User: The target is the exodeoxyribonuclease VII small subunit from Flammeovirga.

Target sequence: MPKKEEQLTYESALEELQNIQEQLDNEEVAIDDLSKLAQRAKFLVNWCRNKLQGIDKELSDIFTEED

Starting minibinder: NEEEEEGEGGDEGEYKRVEKRLGKAYRRLVVLQIKEDLLELKFLEFKHNPNASLEVHIIKIKLKIIKPKIAKAKKRVAKLKKELKEVEEKIAQ

Predicted complex (target, then binder):
């Protein structure tokens, strides 16, 4: 079944990150797979961070914090 | 040369020992970095939620504990990468 790349949502990205963390905590991951999981995790973290930073900037403006 | 045969203790043996140490250090660094990133995401998610003040406090404590561990892991990876390169250069001579 061809996978259309599922569009990320904050919720789905966080769920995938939690799954990656569980795999790493179990230490059953081969070292070659570790590099792939690390890259995927960094991508998901950056995606989530960018999503949240728009909100953080708005809150910073409310508190009159200077950039 | 002077102690014994250098079959396993020579430059190739040193390379393998450092390479193994580097692999372990890199795995630990990656695991710690992912854990820190998840903690930072949760902090960003909860930092302005008054109903989550306990969660934010716990996250801050966990970040204080993990950040020095990451700094140490980064230094060890960098040191081992340098050692590996030095041994590589000795072998190439």

All structures and effects on binding are computed rather than measured.

In the first trial, would the binder replacements Arg27Tyr and Leu44Phe help or hurt the interaction?

Expert: Neither, really, by prediction, so the starting design remains the reference, the best so far. Tyr27 gives up arginine's hydrogen bond to the backbone of target Val29, but keeps target Leu34 and adds Leu24. Phe44 only grazes target Leu52, where leucine packed, while binder Asp37 gains a salt bridge to target Lys42. These gains and losses may cancel.

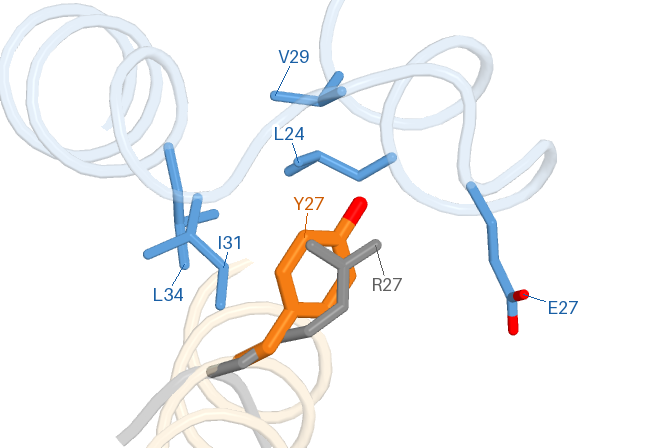
Arg27Tyr, with the old side chain gray, the new one orange, and target residues including Leu24, Val29 and Leu34 blue. These views use one predicted model apiece and draw its polar contacts as dashes; the description keeps to bonds found in a majority of the models.

User: How do Ile34Ala and Leu41Met affect the thermodynamic favourability of binding?

Expert: It is predicted to fall sharply. In the reference, Ile34 rests on target Ala41, and Leu41 on target Val45, Cys48 and Arg49. Alanine offers less nonpolar surface and methionine is more flexible, but the variant has no reliable pose to show whether either matters.

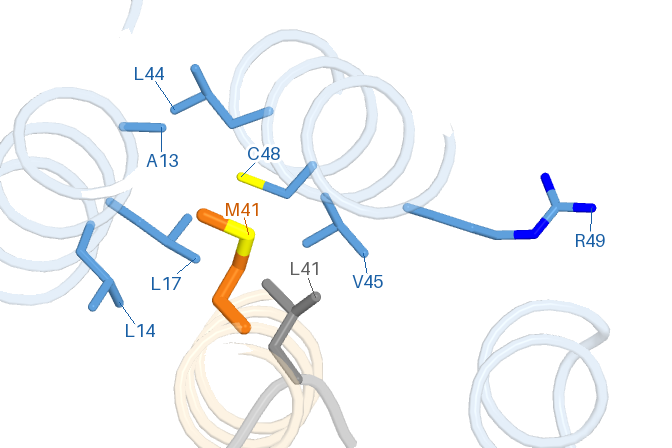
Leu41Met near target Val45, Cys48 and Arg49.

User: If the reference acquires Gly23Val and Ile34Lys, which way would binding move?

Expert: Far downward, the predictions say. Gly23 originally just brushes target Ile31, and the new contacts are uncertain because no dependable complex emerges. Lys34 may put a charge against nonpolar target Ala41.

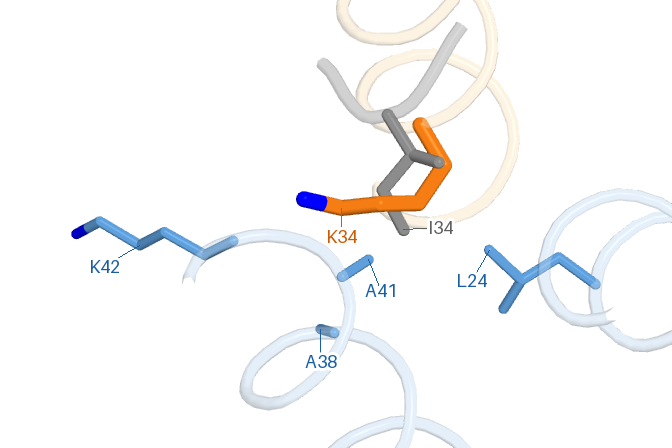
Ile34Lys near target Leu24, Ala38 and Ala41.

User: Do Asp37Gly, Leu41Phe and Leu44Gly hurt binding, or not?

Expert: They hurt predicted binding badly, leaving no trustworthy pose. The glycines remove side chains that met target Val45 and Leu52 and may loosen the binder's first helix. Phenylalanine's share is unclear.

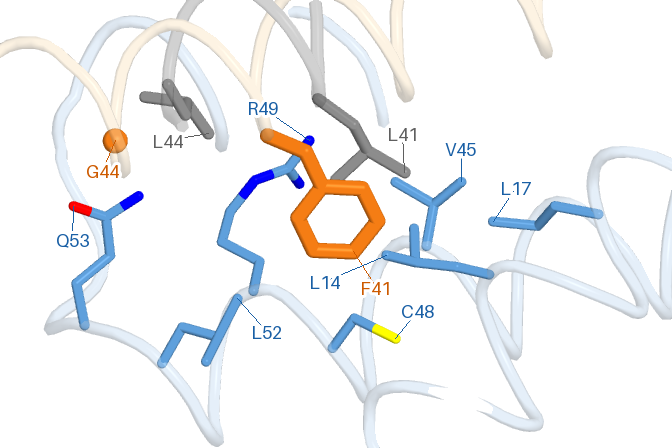
Leu41Phe and Leu44Gly near target Val45, Cys48 and Leu52.

User: Does a variant with Arg27Asn, Leu38Arg and Leu44Phe lose or gain affinity?

Expert: It loses predicted affinity. Asn27 bonds to the target backbone at Leu24 instead of Val29 and leaves target Leu34. Arg38 contacts target Gln18 and hydrogen-bonds to Gln21, but drops leucine's packing against target Leu17. Phe44 hardly reaches target Leu52, and binder Lys35 loses its salt bridge to target Asp25. Any of these losses could contribute.

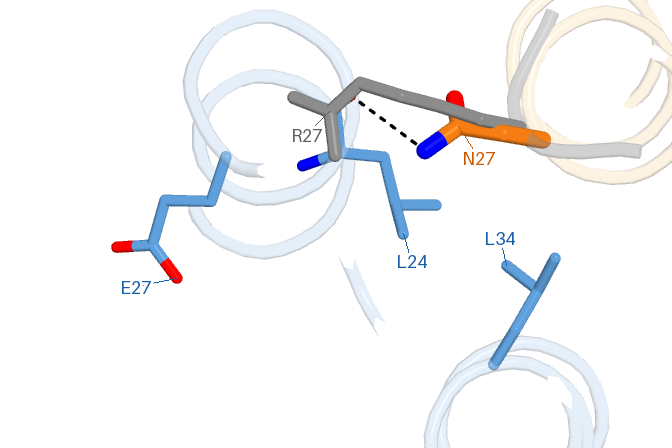
Arg27Asn near target Leu24, Glu27 and Leu34, with the old binder laid onto the new pose.

User: What would you expect Leu41Tyr and His48Ile to do to binding strength, if anything?

Expert: I expect them to weaken it greatly. Binder His48, in a loop, only skims target Asp56, whereas Leu41 is well packed. Tyrosine may be too bulky there, though the variant cannot be placed with confidence.

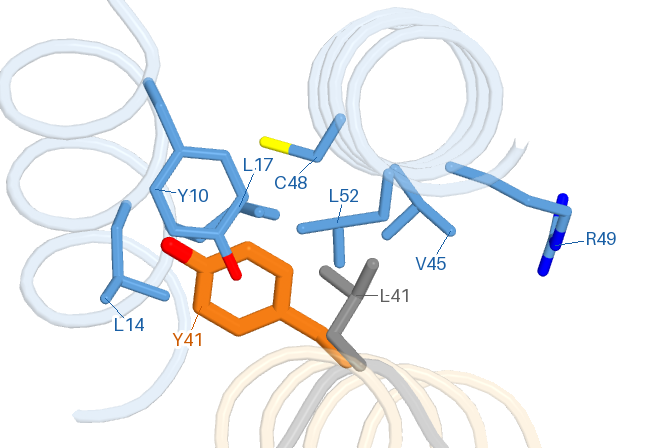
Leu41Tyr near target Val45, Cys48 and Arg49, with the variant laid onto the earlier design's pose.

User: Would Gly23His and Tyr26Arg help or hurt the interaction?

Expert: They are predicted to help, and both enter the reference. Where glycine scarcely met target Ile31, His23 lies against target Ile31 and Leu34 and hydrogen-bonds to the Val29 backbone. Arg26 brushes target Leu34, whereas tyrosine had no steady contact. Binder Val30, Ile34 and Leu38 add contacts with target Leu24, Gln21 and Gln18 respectively, though Leu41 loses target Val45. Histidine plausibly suits this target loop by offering both a flat ring and a polar group, but its effect is not isolated.

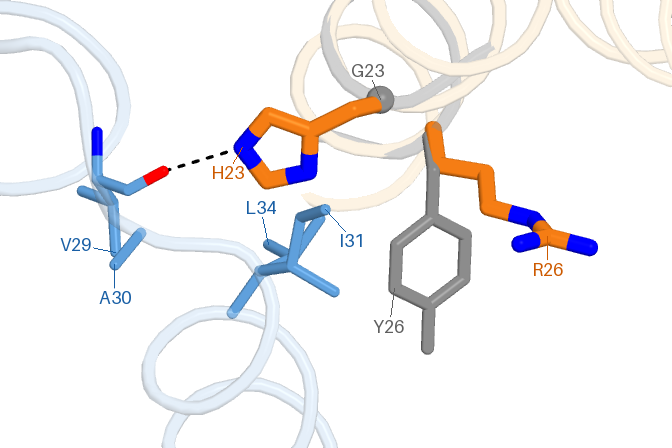
Gly23His and Tyr26Arg near target Val29, Ile31 and Leu34, with the old binder laid onto the new pose.

User: How is the favourability of binding affected by Arg27Lys, Leu41Tyr and His48Tyr?

Expert: Computed favourability drops steeply. The reference's Arg27 touches target Leu24 and Leu34 and bonds to the backbone of target Glu27. Lysine may not reproduce that, and Tyr41 may crowd target Cys48 and Arg49. Without a credible pose, both ideas are conjecture.

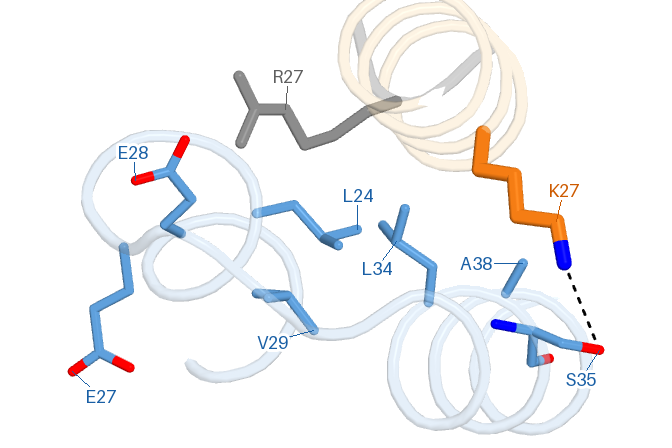
Arg27Lys near target Leu24, Glu27 and Leu34.

User: Supposing the reference takes on Val31Phe, Ile34Met and Asp37Phe, where would binding go?

Expert: A long way down, by prediction. The original side chains meet target Leu24 and Asp25, Gln21 and Ala41, and Val45, respectively. Enlarging them together may overfill the interface, but no reliable arrangement emerges to confirm it.

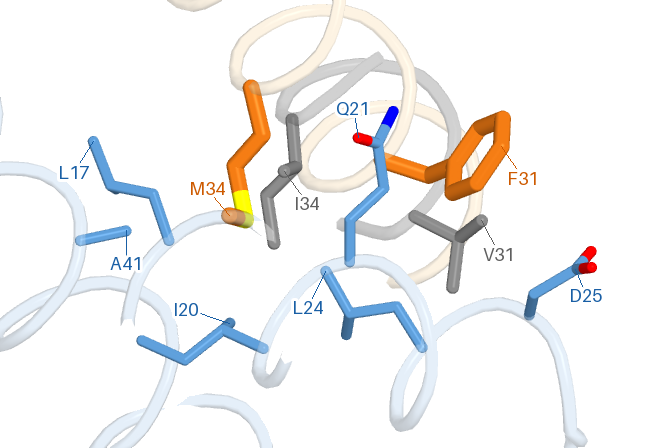
Ile34Met and Val31Phe near target Gln21, Leu24, Asp25 and Ala41.

User: Do Val31Phe and Ile34Phe hurt binding, or not?

Expert: They hurt modelled binding. Phe31 keeps valine's partners, and Phe34 adds target Leu17, Ile20 and Leu24 to isoleucine's. Binder Lys35 and Leu38 lose their packing against target Gln21 and Gln18, although other contacts form. The contacts do not readily explain the decline: touching more residues need not mean fitting better.

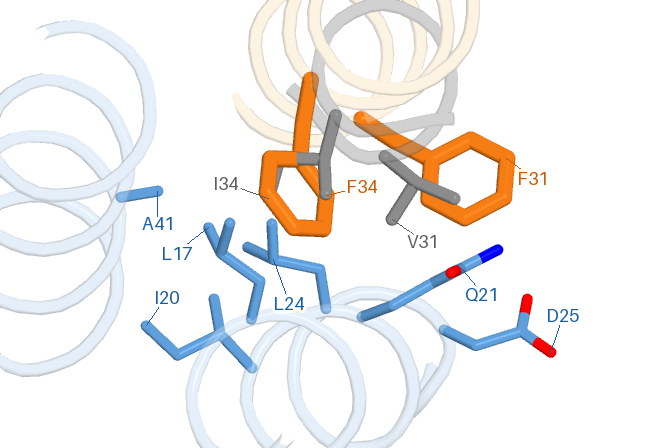
Ile34Phe and Val31Phe near target Leu17, Ile20, Leu24 and Asp25.

User: Is affinity lost or gained with Val30Phe and Lys35Asn?

Expert: Much predicted affinity is lost. Phe30 retains target Leu34 and Ala38 but loses Leu24. Asn35 hydrogen-bonds to target Gln21, where lysine packed, but being neutral it cannot keep the salt bridge to target Asp25. Poorer fit, lost charge pairing or both may be responsible.

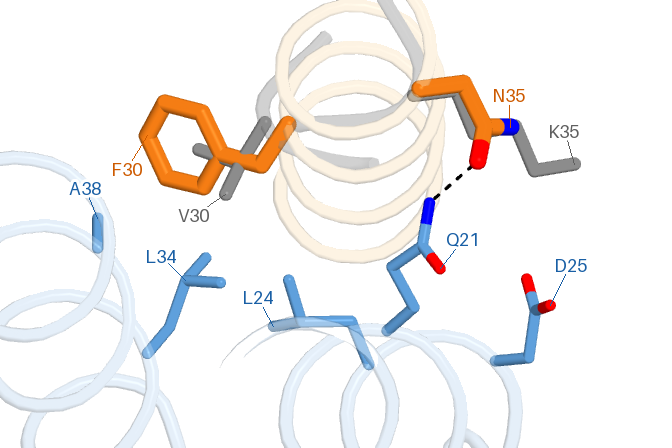
Val30Phe and Lys35Asn near target Gln21, Leu24, Asp25 and Leu34.

User: What should Lys24Leu, Val30Asn and Ile34Leu do to binding strength?

Expert: They are expected to weaken it severely. Binder position 24 has no steady contact either way. Asn30 keeps only target Leu34, losing Leu24 and Ala38, while binder Leu34 trades target Ala41 for Ile20. A polar amide probably suits valine's nonpolar patch poorly, and a new salt bridge from binder Lys47 to target Asp56 does not rescue the design.

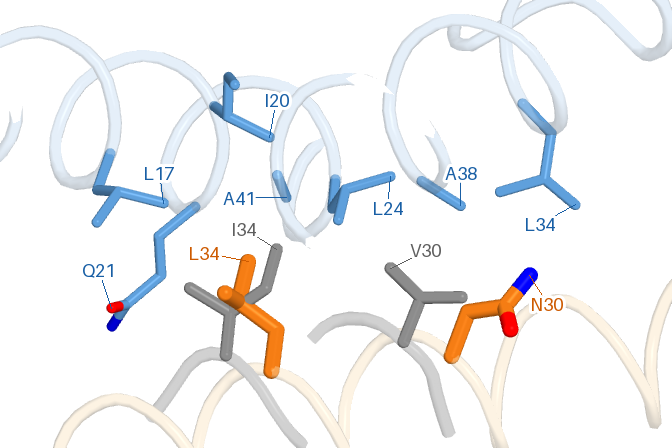
Ile34Leu and Val30Asn near target Ile20, Leu24, Leu34 and Ala38.

User: Would Ile34Leu and Leu44Gln help or hurt?

Expert: Neither, in the prediction, and the reference stays. Binder Leu34 again meets target Ile20 and Gln21. Gln44 swaps packing against target Leu52 for glancing contacts with Arg49, Leu52 and Gln53, and binder Leu41 regains target Val45. Leucine thus seems tolerable at 34, which points suspicion toward Val30Asn in the previous trial.

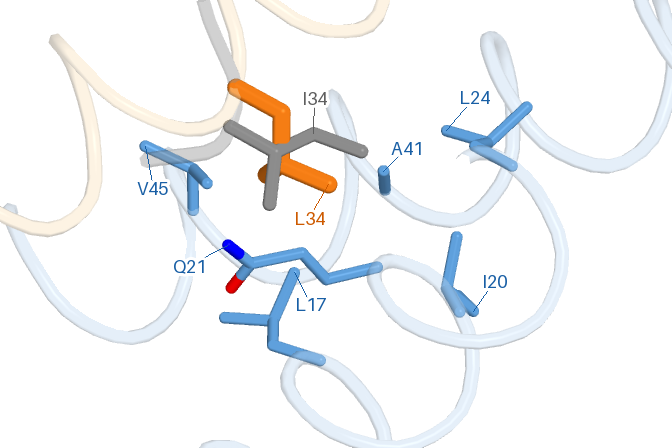
Ile34Leu near target Ile20, Gln21 and Ala41.

User: How do Leu38Lys, Ile58Thr and Glu89Ala affect the favourability of binding?

Expert: Predicted favourability goes up, and all three join the reference. Leu38 lay against target Leu17 and Gln18, whereas Lys38 hydrogen-bonds to Gln18 and Gln21, whose amide oxygens suit its amino group. Binder Leu41 recovers target Val45, and Glu45 gains target Leu52. Positions 58 and 89, on the binder's second helix, have no steady target contact before or after. Lysine is therefore the likeliest contributor, though the others could act indirectly.

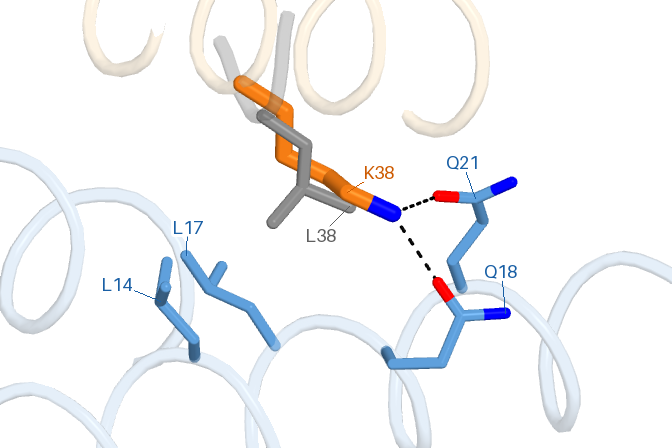
Leu38Lys near target Leu17, Gln18 and Gln21.

User: If the reference acquires Asp37Trp and Leu41Val, which direction would binding move?

Expert: Downward, as modelled. Trp37 extends aspartate's contact with target Val45 to Ala41 and Lys42. Val41 keeps target Cys48 and adds Tyr10 but loses Val45 and Arg49, while binder Ile34 loses target Gln21. Valine may be too short to replace leucine, though tryptophan could also disturb the fit.

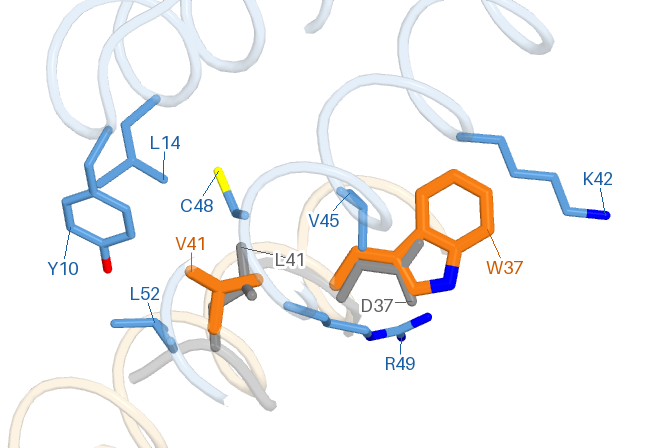
Leu41Val and Asp37Trp near target Tyr10, Lys42, Val45 and Cys48.

User: Do Lys38Tyr, Leu41Ile and Leu44Phe hurt binding, or not?

Expert: They hurt predicted binding greatly. Tyr38 spreads over target Leu14, Leu17, Gln18 and Gln21, keeping the hydrogen bond to Gln18 but not Gln21. Ile41 exchanges target Arg49 for Tyr10, and Phe44 adds target Gln53 and Asp56 to Leu52. Binder Val30 and Lys35 lose their packing against target Leu24 and Gln21, so the new shapes may shift how the helix sits.

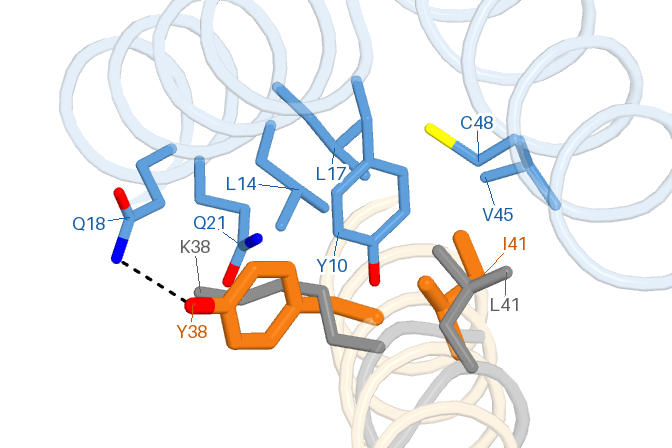
Leu41Ile and Lys38Tyr near target Tyr10, Gln18, Gln21 and Cys48.

User: Which design comes out best, and what does this target want?

Expert: The best carries Gly23His, Tyr26Arg, Leu38Lys, Ile58Thr and Glu89Ala. Its predicted binding is far better than the start's, and its interface is confidently modelled.

Final sequence: NEEEEEGEGGDEGEYKRVEKRLHKARRRLVVLQIKEDKLELKFLEFKHNPNASLEVHTIKIKLKIIKPKIAKAKKRVAKLKKELKEVEAKIAQ

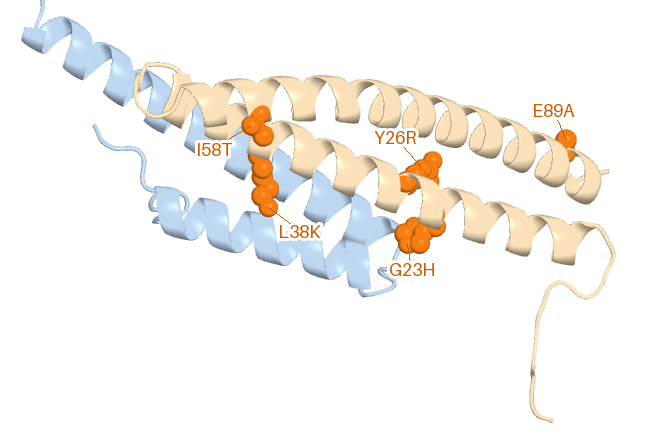
The final complex, with the target pale blue, the binder pale orange and side chains that differ from the start as orange spheres.

The predictions favor a binder helix with moderately sized aliphatic side chains at its centre. Val30 meets target Leu24, Leu34 and Ala38; Val31 meets target Leu24 and Asp25; Ile34 meets target Leu17, Gln21 and Ala41; and Leu41 meets target Val45, Cys48 and Arg49.

Around these, they favor hydrogen-bonding side chains: binder His23 and Arg27 for the target's loop backbone, Lys38 for target Gln18 and Gln21, Glu45 for target Tyr10, and His48 for target Asp56. Binder Lys35, Asp37 and Leu44 add packing. Position 44 seems to tolerate phenylalanine or glutamine, and 34 leucine.

They disfavor designs that replace binder Leu41 or Val30, put phenylalanine at 31, make 34 tiny, charged or aromatic, or carry arginine or tyrosine at 38. Each of those replacements comes with others, so individual blame is inferred, but the pattern favors a close fit and well-placed hydrogen bonds over added bulk.